Client: Which surface does my nanobody cover? Its target is an Acidobacteriaceae protein containing the N-terminal domain of the thiol:disulfide interchange protein DsbD.

Target: MVSVLLLLGCAAAGAQDLPANQAIQSSRGTPSSVTFLFPEQVSIPAGKPAPVDLHFRVADGLHINSHTPREKSLIPTNLAVVEMNALKVTGVEFPSGTDYAFAFAPSEKLSVYSGEFVLHAHLAAPAGQYLLQASLRYQACDSRSCYPPKTIPVAIDVIAK

Starting nanobody: EVQLQESGGGLVQAGGSLRLSCAASGRTFSIDIMGWFRQAPGKEREFVAEINWSDGRTYYADSVKGRFTISRDNAKNTVYLQMNSLKPEDTAVYYCAAFAEEGILRIYWGQGTQVTVSS

Here is the predicted structure of the unmutated complex.
Amino acid sequence: MVSVLLLLGCAAAGAQDLPANQAIQSSRGTPSSVTFLFPEQVSIPAGKPAPVDLHFRVADGLHINSHTPREKSLIPTNLAVVEMNALKVTGVEFPSGTDYAFAFAPSEKLSVYSGEFVLHAHLAAPAGQYLLQASLRYQACDSRSCYPPKTIPVAIDVIAK
Amino acid sequence: EVQLQESGGGLVQAGGSLRLSCAASGRTFSIDIMGWFRQAPGKEREFVAEINWSDGRTYYADSVKGRFTISRDNAKNTVYLQMNSLKPEDTAVYYCAAFAEEGILRIYWGQGTQVTVSS
Repeated sequence: MVSVLLLLGCAAAGAQDLPANQAIQSSRGTPSSVTFLFPEQVSIPAGKPAPVDLHFRVADGLHINSHTPREKSLIPTNLAVVEMNALKVTGVEFPSGTDYAFAFAPSEKLSVYSGEFVLHAHLAAPAGQYLLQASLRYQACDSRSCYPPKTIPVAIDVIAK
Repeated sequence: EVQLQESGGGLVQAGGSLRLSCAASGRTFSIDIMGWFRQAPGKEREFVAEINWSDGRTYYADSVKGRFTISRDNAKNTVYLQMNSLKPEDTAVYYCAAFAEEGILRIYWGQGTQVTVSS
């Protein structure tokens, strides 16, 4: 189990060159809302698209909008991928959201993620070793209100053979 | 795909103002959101502000709300960050970012522009 612990450890060390973004110190006193539970490394077959699971956990007591929120004005959860020459992300599959309603507005249902959720990223690359770089953009809410949107880094070592 | 060029950084005294610009070029028709992030020495890159390209809706980090204003000029594919009441804590490299819908969501980064706020 390297993903969350390494991210937490690395984030405490502060920024490096381009990969300096860390998931755990993104707010001014607000608790961490979403954590990336990354694997140490993934392997895919070279030359064909293959799925890779990206695991996330929403902090207890919080929810984030699903990828397909019911209202146009709501900020969807999305994965923003840094373009790379050889490693391609050819698609990202998001799970369906679940219904949620605030106690003060029980008839206004939101489509949300809470707890753990998994994205399926489809990767394709020639034989080699790569670093997949992306960012998860989301907006978290507690039972009373919503926070500003946040972006957390997603980085995975990929072996294609 | 999308290239971003920041400008407007520099040295300014605390309490002063500075305006950053970021021009997008390339396949700009797919841009959905543009925004600013910053990174101080020894710290993580952090969100500052964003603007939705189609409807102009904005969001700000709490640390800059009320002092910074993001705006856009869609005709020039340019986003601006007006920074007022600057503090030494605002010292950082400021990066422009563009989120573009290209089948999947892509994020593009500028090379950054230094802002230094002296006391």

Consultant: It covers the target's Asn78 to Val81 strand, neighbouring strand residues including Val89 and Arg137, and loops bearing Ser73, Ile75, Glu83 and Pro149. All structures and outcomes here are computed, not measured. Numbering runs sequentially along each chain, without an antibody scheme.

Client: The start is our running best. In its CDR2, Glu50 forms a salt bridge with target Arg137, Arg57 hydrogen-bonds to Ser73's backbone, and Tyr59 rests on Ile75 and Pro149. Would an E50R, R57K, Y59D variant be preferred?

Consultant: No, the running best is predicted to bind far better. The variant finds no reliable pose. Plausibly, Arg50 repels target Arg137 and Asp59 puts charge against a nonpolar patch.

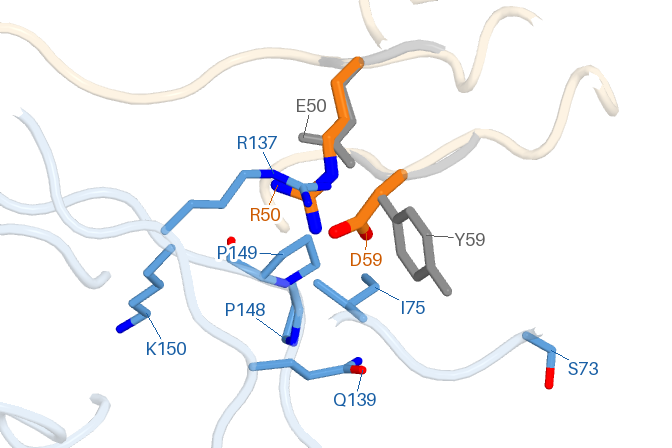
E50R and Y59D near target Ile75, Arg137 and Pro149, with old side chains gray, new ones orange and target residues blue. Each close-up shows one of several predicted models, with close polar atoms joined by dashes; some don't hold up in repeat predictions, and the text doesn't count them.

Client: CDR3's Leu105 lies along target Asn78, Leu79 and Ala80, sharing a backbone hydrogen bond with Val81. True or false: Y59W with L105Y would outperform the running best.

Consultant: False, it is predicted to fall far short, with no dependable pose. Both side chains grow, but no contacts are available to explain the loss.

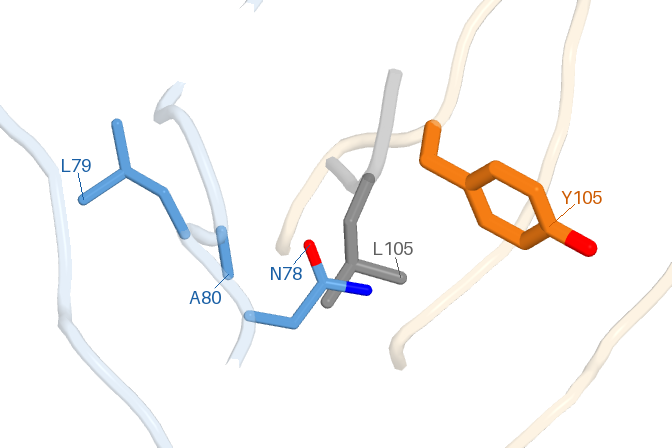
L105Y beside target Asn78, Leu79 and Ala80.

Client: Nanobody Tyr108 hydrogen-bonds to target Glu83. Is Y108L, with Y59F at the Ile75 patch, an improvement or a regression?

Consultant: A predicted regression. Phe59 keeps the same partners, but Leu108 has no stable contact, and the pose shifts, separating nanobody Phe37 from Thr151 and Phe99 from Arg137. Losing the bond to Glu83 may contribute.

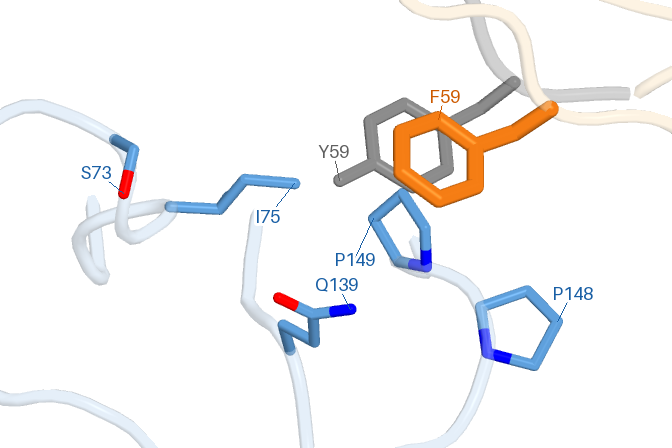
Y59F beside target Ile75, Pro148 and Pro149.

Client: Nanobody Arg106 only grazes target Ala80 through Glu83, and Val89. Does R106Y, together with Y59W, weaken or strengthen binding?

Consultant: It strengthens predicted binding, and the pair joins the running best. In a shifted pose, Trp59 reaches Gln139 and Pro148 as well as Ile75 and Pro149, while Tyr106 settles against Val81 and Glu83. Broad rings probably cover these surfaces better, though the credit is shared.

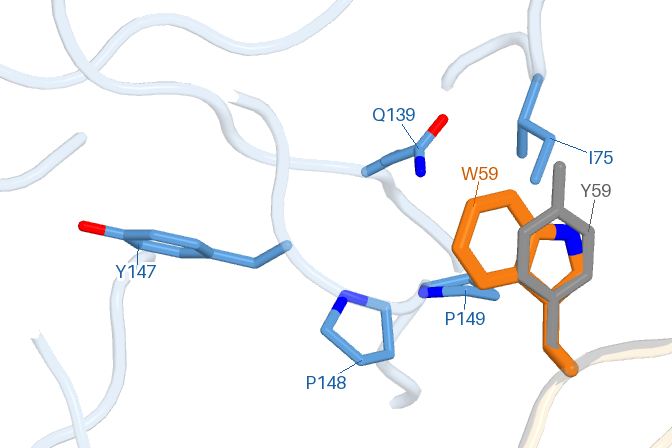
Y59W among target Ile75, Gln139, Pro148 and Pro149.

Client: Nanobody Asp32 has no lasting contact, Arg57 holds target Ser73, and Trp59 covers the proline patch. Is a D32L, R57S, W59Y variant predicted to improve on the running best?

Consultant: No, it is a large step backward, without a credible pose. Serine is probably too short to reach Ser73, and tyrosine covers less than tryptophan.

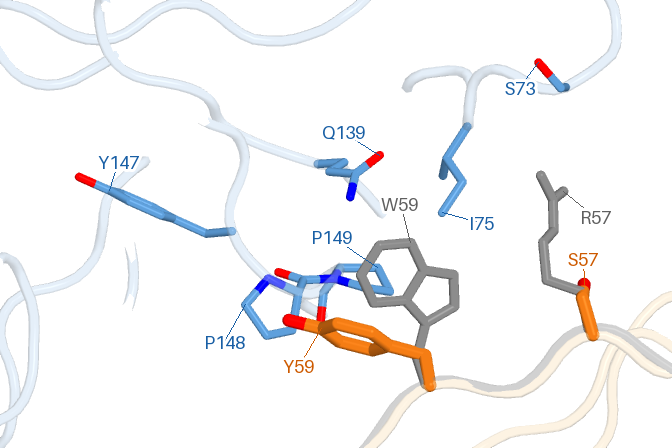
W59Y and R57S near target Ser73, Ile75 and Pro149.

Client: Nanobody Ile104 sits on target Val81, Val89 and Gly91, with Tyr106 on Val81 and Glu83. Would W59Y, I104V and Y106I be preferred?

Consultant: No, the running best is expected to bind far better. No trustworthy pose emerges. Each swap shrinks a packing side chain, so the losses may add up.

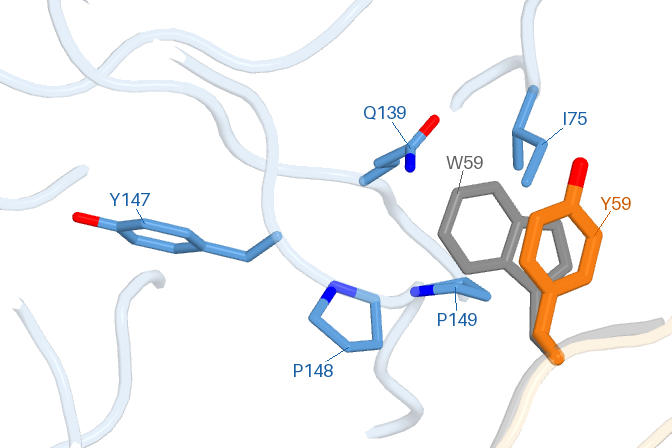
W59Y beside target Ile75, Pro148 and Pro149.

Client: Nanobody Ile107 touches target Ala80 and pairs its backbone with Val81, while Tyr108 bonds to Glu83. True or false: I107D with Y108R would outperform the running best.

Consultant: False, it is predicted to underperform badly and has no convincing pose. Arginine might seem to suit Glu83, but aspartate puts charge on a nonpolar spot and favors strand geometry less than isoleucine.

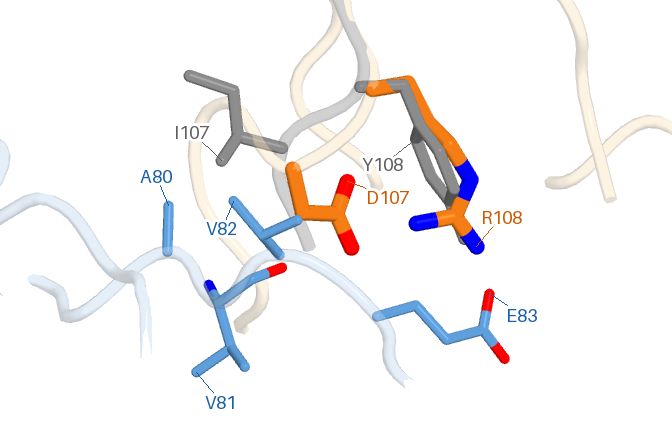
I107D and Y108R along target Ala80 to Glu83.

Client: Take D32L and R57S again, at the non-contacting position and the Ser73 contact, now keeping Trp59. Improvement or regression?

Consultant: A large predicted regression, again without a reliable pose. So this pair does harm even without W59Y. Losing Arg57's bond is the likelier cause, although Asp32 could support its own loop.

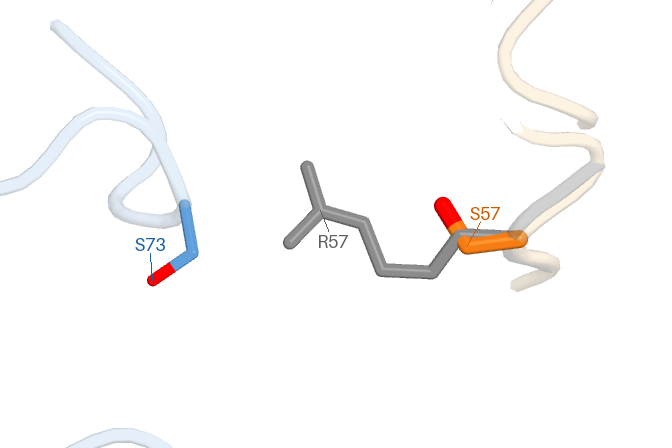
R57S beside target Ser73.

Client: Nanobody Arg27 makes no steady contact, while Ile104 and Ile107 lie on the target's strands. Do R27G, I104E and I107L weaken or strengthen binding?

Consultant: They greatly weaken predicted binding, leaving the pose uncertain. Glutamate against target Val81 and Val89 is the main suspect, because burying an unpaired charge is costly.

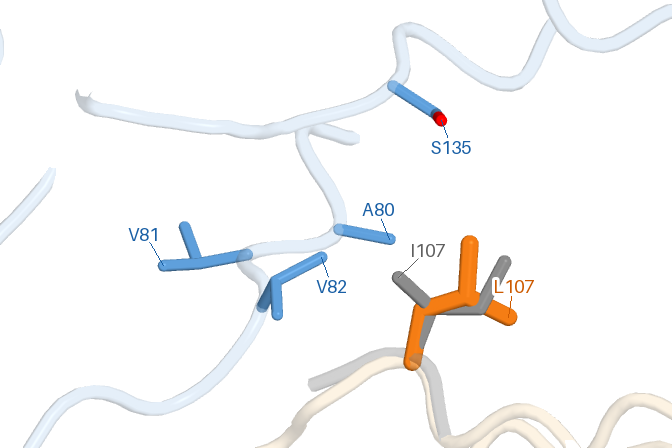
I107L near target Ala80, Val81 and Val82.

Client: Nanobody Ile33 brushes target Arg137, Glu102 sits near the like-charged Glu83, and Leu105 touches Asn78 and Ala80. Is an I33A, E102D, L105Y variant predicted to be an improvement?

Consultant: Yes, and it becomes the running best. Tyr105 keeps the backbone bond to Val81, adds Leu79 and hydrogen-bonds to Arg137. Asp102 makes no steady contact, perhaps easing repulsion, and Ala33 still only brushes Arg137. As the pose shifts, nanobody Phe99 replaces Phe37 on Thr151. L105Y fared badly earlier with Y59W alone, so its value seems to depend on its neighbours.

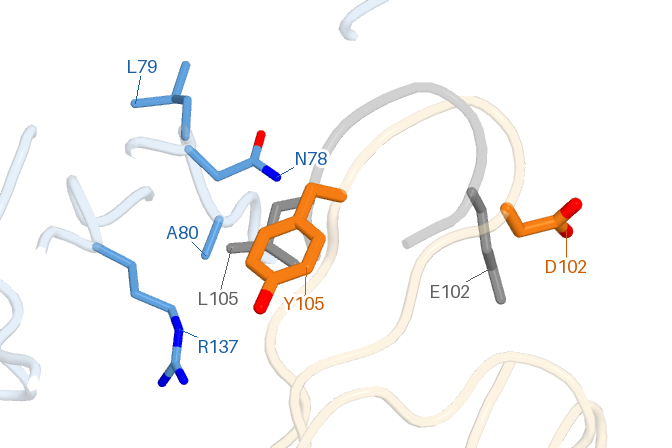
L105Y and E102D, shown with target Asn78, Leu79, Ala80 and Arg137.

Client: Glu50 still pairs with target Arg137, Ile104 now also touches Thr90, and Tyr106 lies on Val81 and Glu83. Would E50W, I104F and Y106V be preferred?

Consultant: No, the running best is predicted to bind far better. The variant docks differently: Trp50 meets target Met84, Leu131 and Gln133, Phe104 moves to Thr151, and Val106 has no stable partner. Losing the salt bridge and reshaping CDR3 probably undo the original fit.

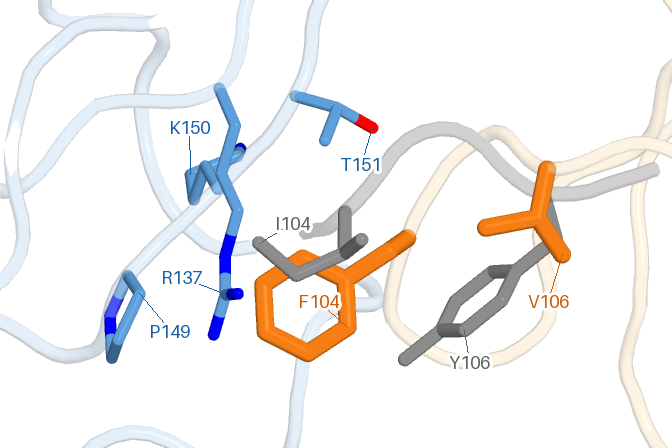
I104F and Y106V, shown with target Arg137, Pro149 and Thr151.

Client: Nanobody Tyr106 and Tyr108 both contact target Glu83. True or false: Y106F with Y108R would outperform the running best.

Consultant: False, it is predicted to underperform. The pose shifts, Phe106 only skims Ala80 and Val81, and Arg108 merely brushes Val81 and Glu83. Opposite charge alone apparently cannot replace the tyrosines' fit.

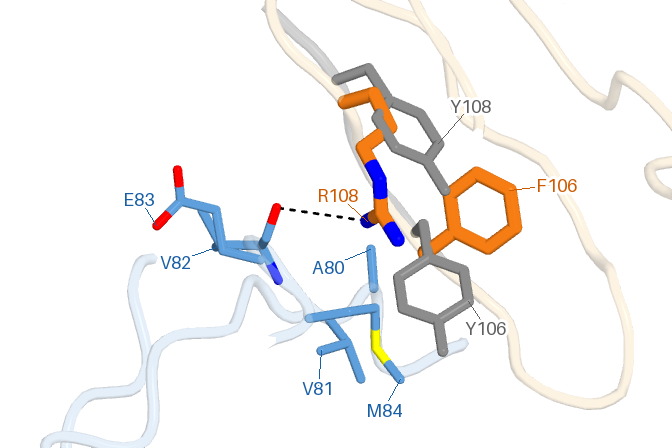
Y106F and Y108R along target Ala80 to Met84.

Client: Ala33 grazes target Arg137, Tyr105 bonds to it, and Tyr106 covers Val81. Is reverting them with A33I, Y105L and Y106R an improvement or a regression?

Consultant: A large predicted regression. In the shifted pose, Ile33 packs against Arg137 and Ile107 gains Val82, but Leu105 loses Leu79 and the Arg137 bond, Arg106 makes only glancing contact, and Phe99 leaves Thr151. The tyrosines' contacts appear to outweigh those gains.

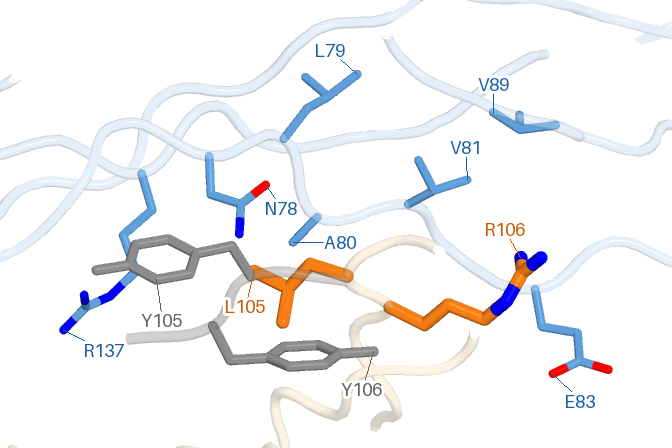
Y105L and Y106R near target Leu79, Val81, Glu83 and Arg137.

Client: Nanobody Arg57 bonds to target Ser73, and Tyr105 to Arg137. Do R57Y and Y105F weaken or strengthen binding?

Consultant: They weaken predicted binding. The pose shifts and Tyr57 has no lasting contact. Phe105 keeps the strand contacts and rests against Arg137, but lacks the hydroxyl to bond with it. Either lost hydrogen bond could be responsible.

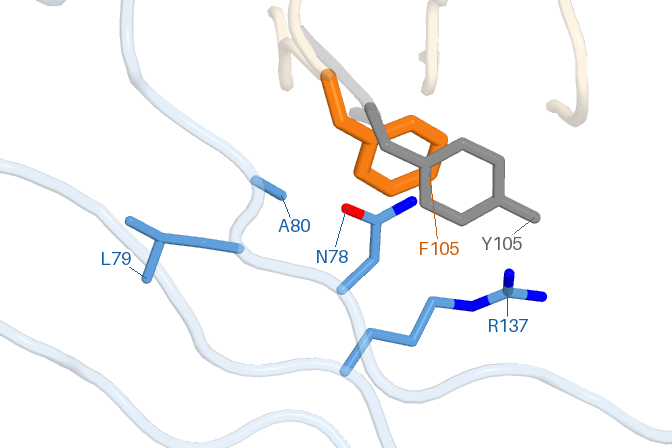
Y105F beside target Asn78, Leu79, Ala80 and Arg137.

Client: Glu50 and Tyr105 hold target Arg137, and Tyr108 holds Glu83. Is an E50L, Y105F, Y108K variant predicted to be an improvement?

Consultant: No, it is a long step backward, with no dependable pose. Stripping Arg137 of both polar partners is a likely cause, though Lys108 may contribute.

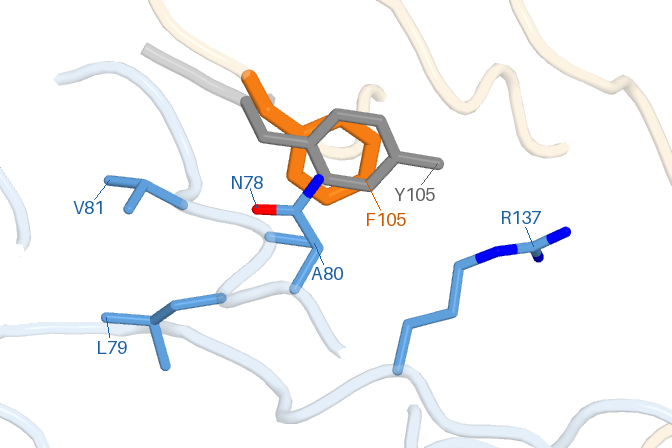
Y105F near target Ala80, Val81 and Arg137.

Client: Nanobody Phe99 nestles against target Ala80, Arg137 and Thr151, and Ala33 is close to Arg137. Would A33R with F99W be preferred?

Consultant: No, the running best is expected to bind far better. The variant has no credible pose. Arg33 may repel Arg137, and tryptophan may crowd the site.

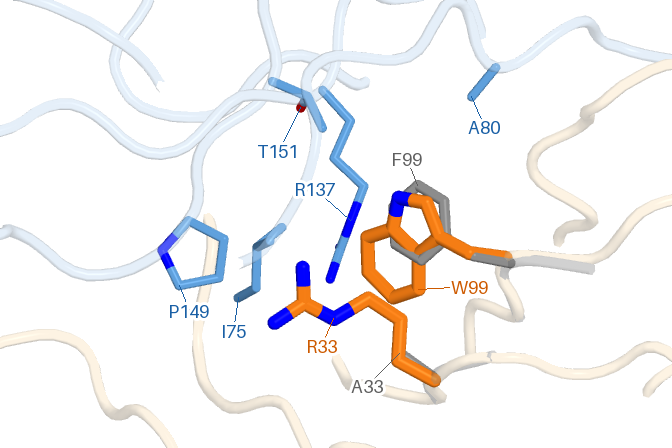
F99W and A33R near target Ala80, Arg137 and Thr151.

Client: Which design comes out best overall?

Consultant: The one carrying I33A, Y59W, E102D, L105Y and R106Y. It is predicted to bind far better than the start, with a confidently modelled interface.

Final nanobody: EVQLQESGGGLVQAGGSLRLSCAASGRTFSIDAMGWFRQAPGKEREFVAEINWSDGRTWYADSVKGRFTISRDNAKNTVYLQMNSLKPEDTAVYYCAAFAEDGIYYIYWGQGTQVTVSS

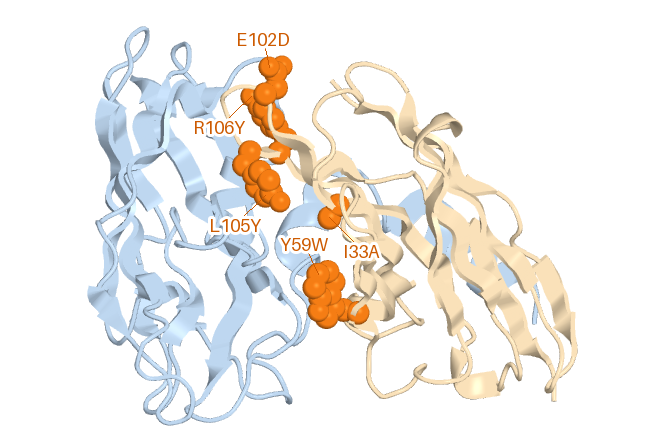
The whole final complex, with the target pale blue, the nanobody pale orange and side chains that differ from the start as orange spheres.

Client: What does this target want from a binder?

Consultant: The predictions favor a CDR3 that pairs its backbone with target Val81 through positions 105 and 107. Around that, they favor nonpolar Ile104 on Val89 and Ile107 on Ala80, Phe99 beside Arg137, and tyrosines at 106 and 108 toward Glu83. Target Arg137 suits an acid at nanobody position 50 and a tyrosine at 105, the latter seen alongside Ala33, Asp102 and Tyr106. In CDR2, they favor Arg57's long reach to Ser73 and Trp59's broad ring over Ile75 and the prolines.

They disfavor charge on the nonpolar patches, positive residues near Arg137, smaller packing side chains, and trading Tyr108 for a basic residue. Since every variant combines swaps, these preferences for individual positions remain inferences.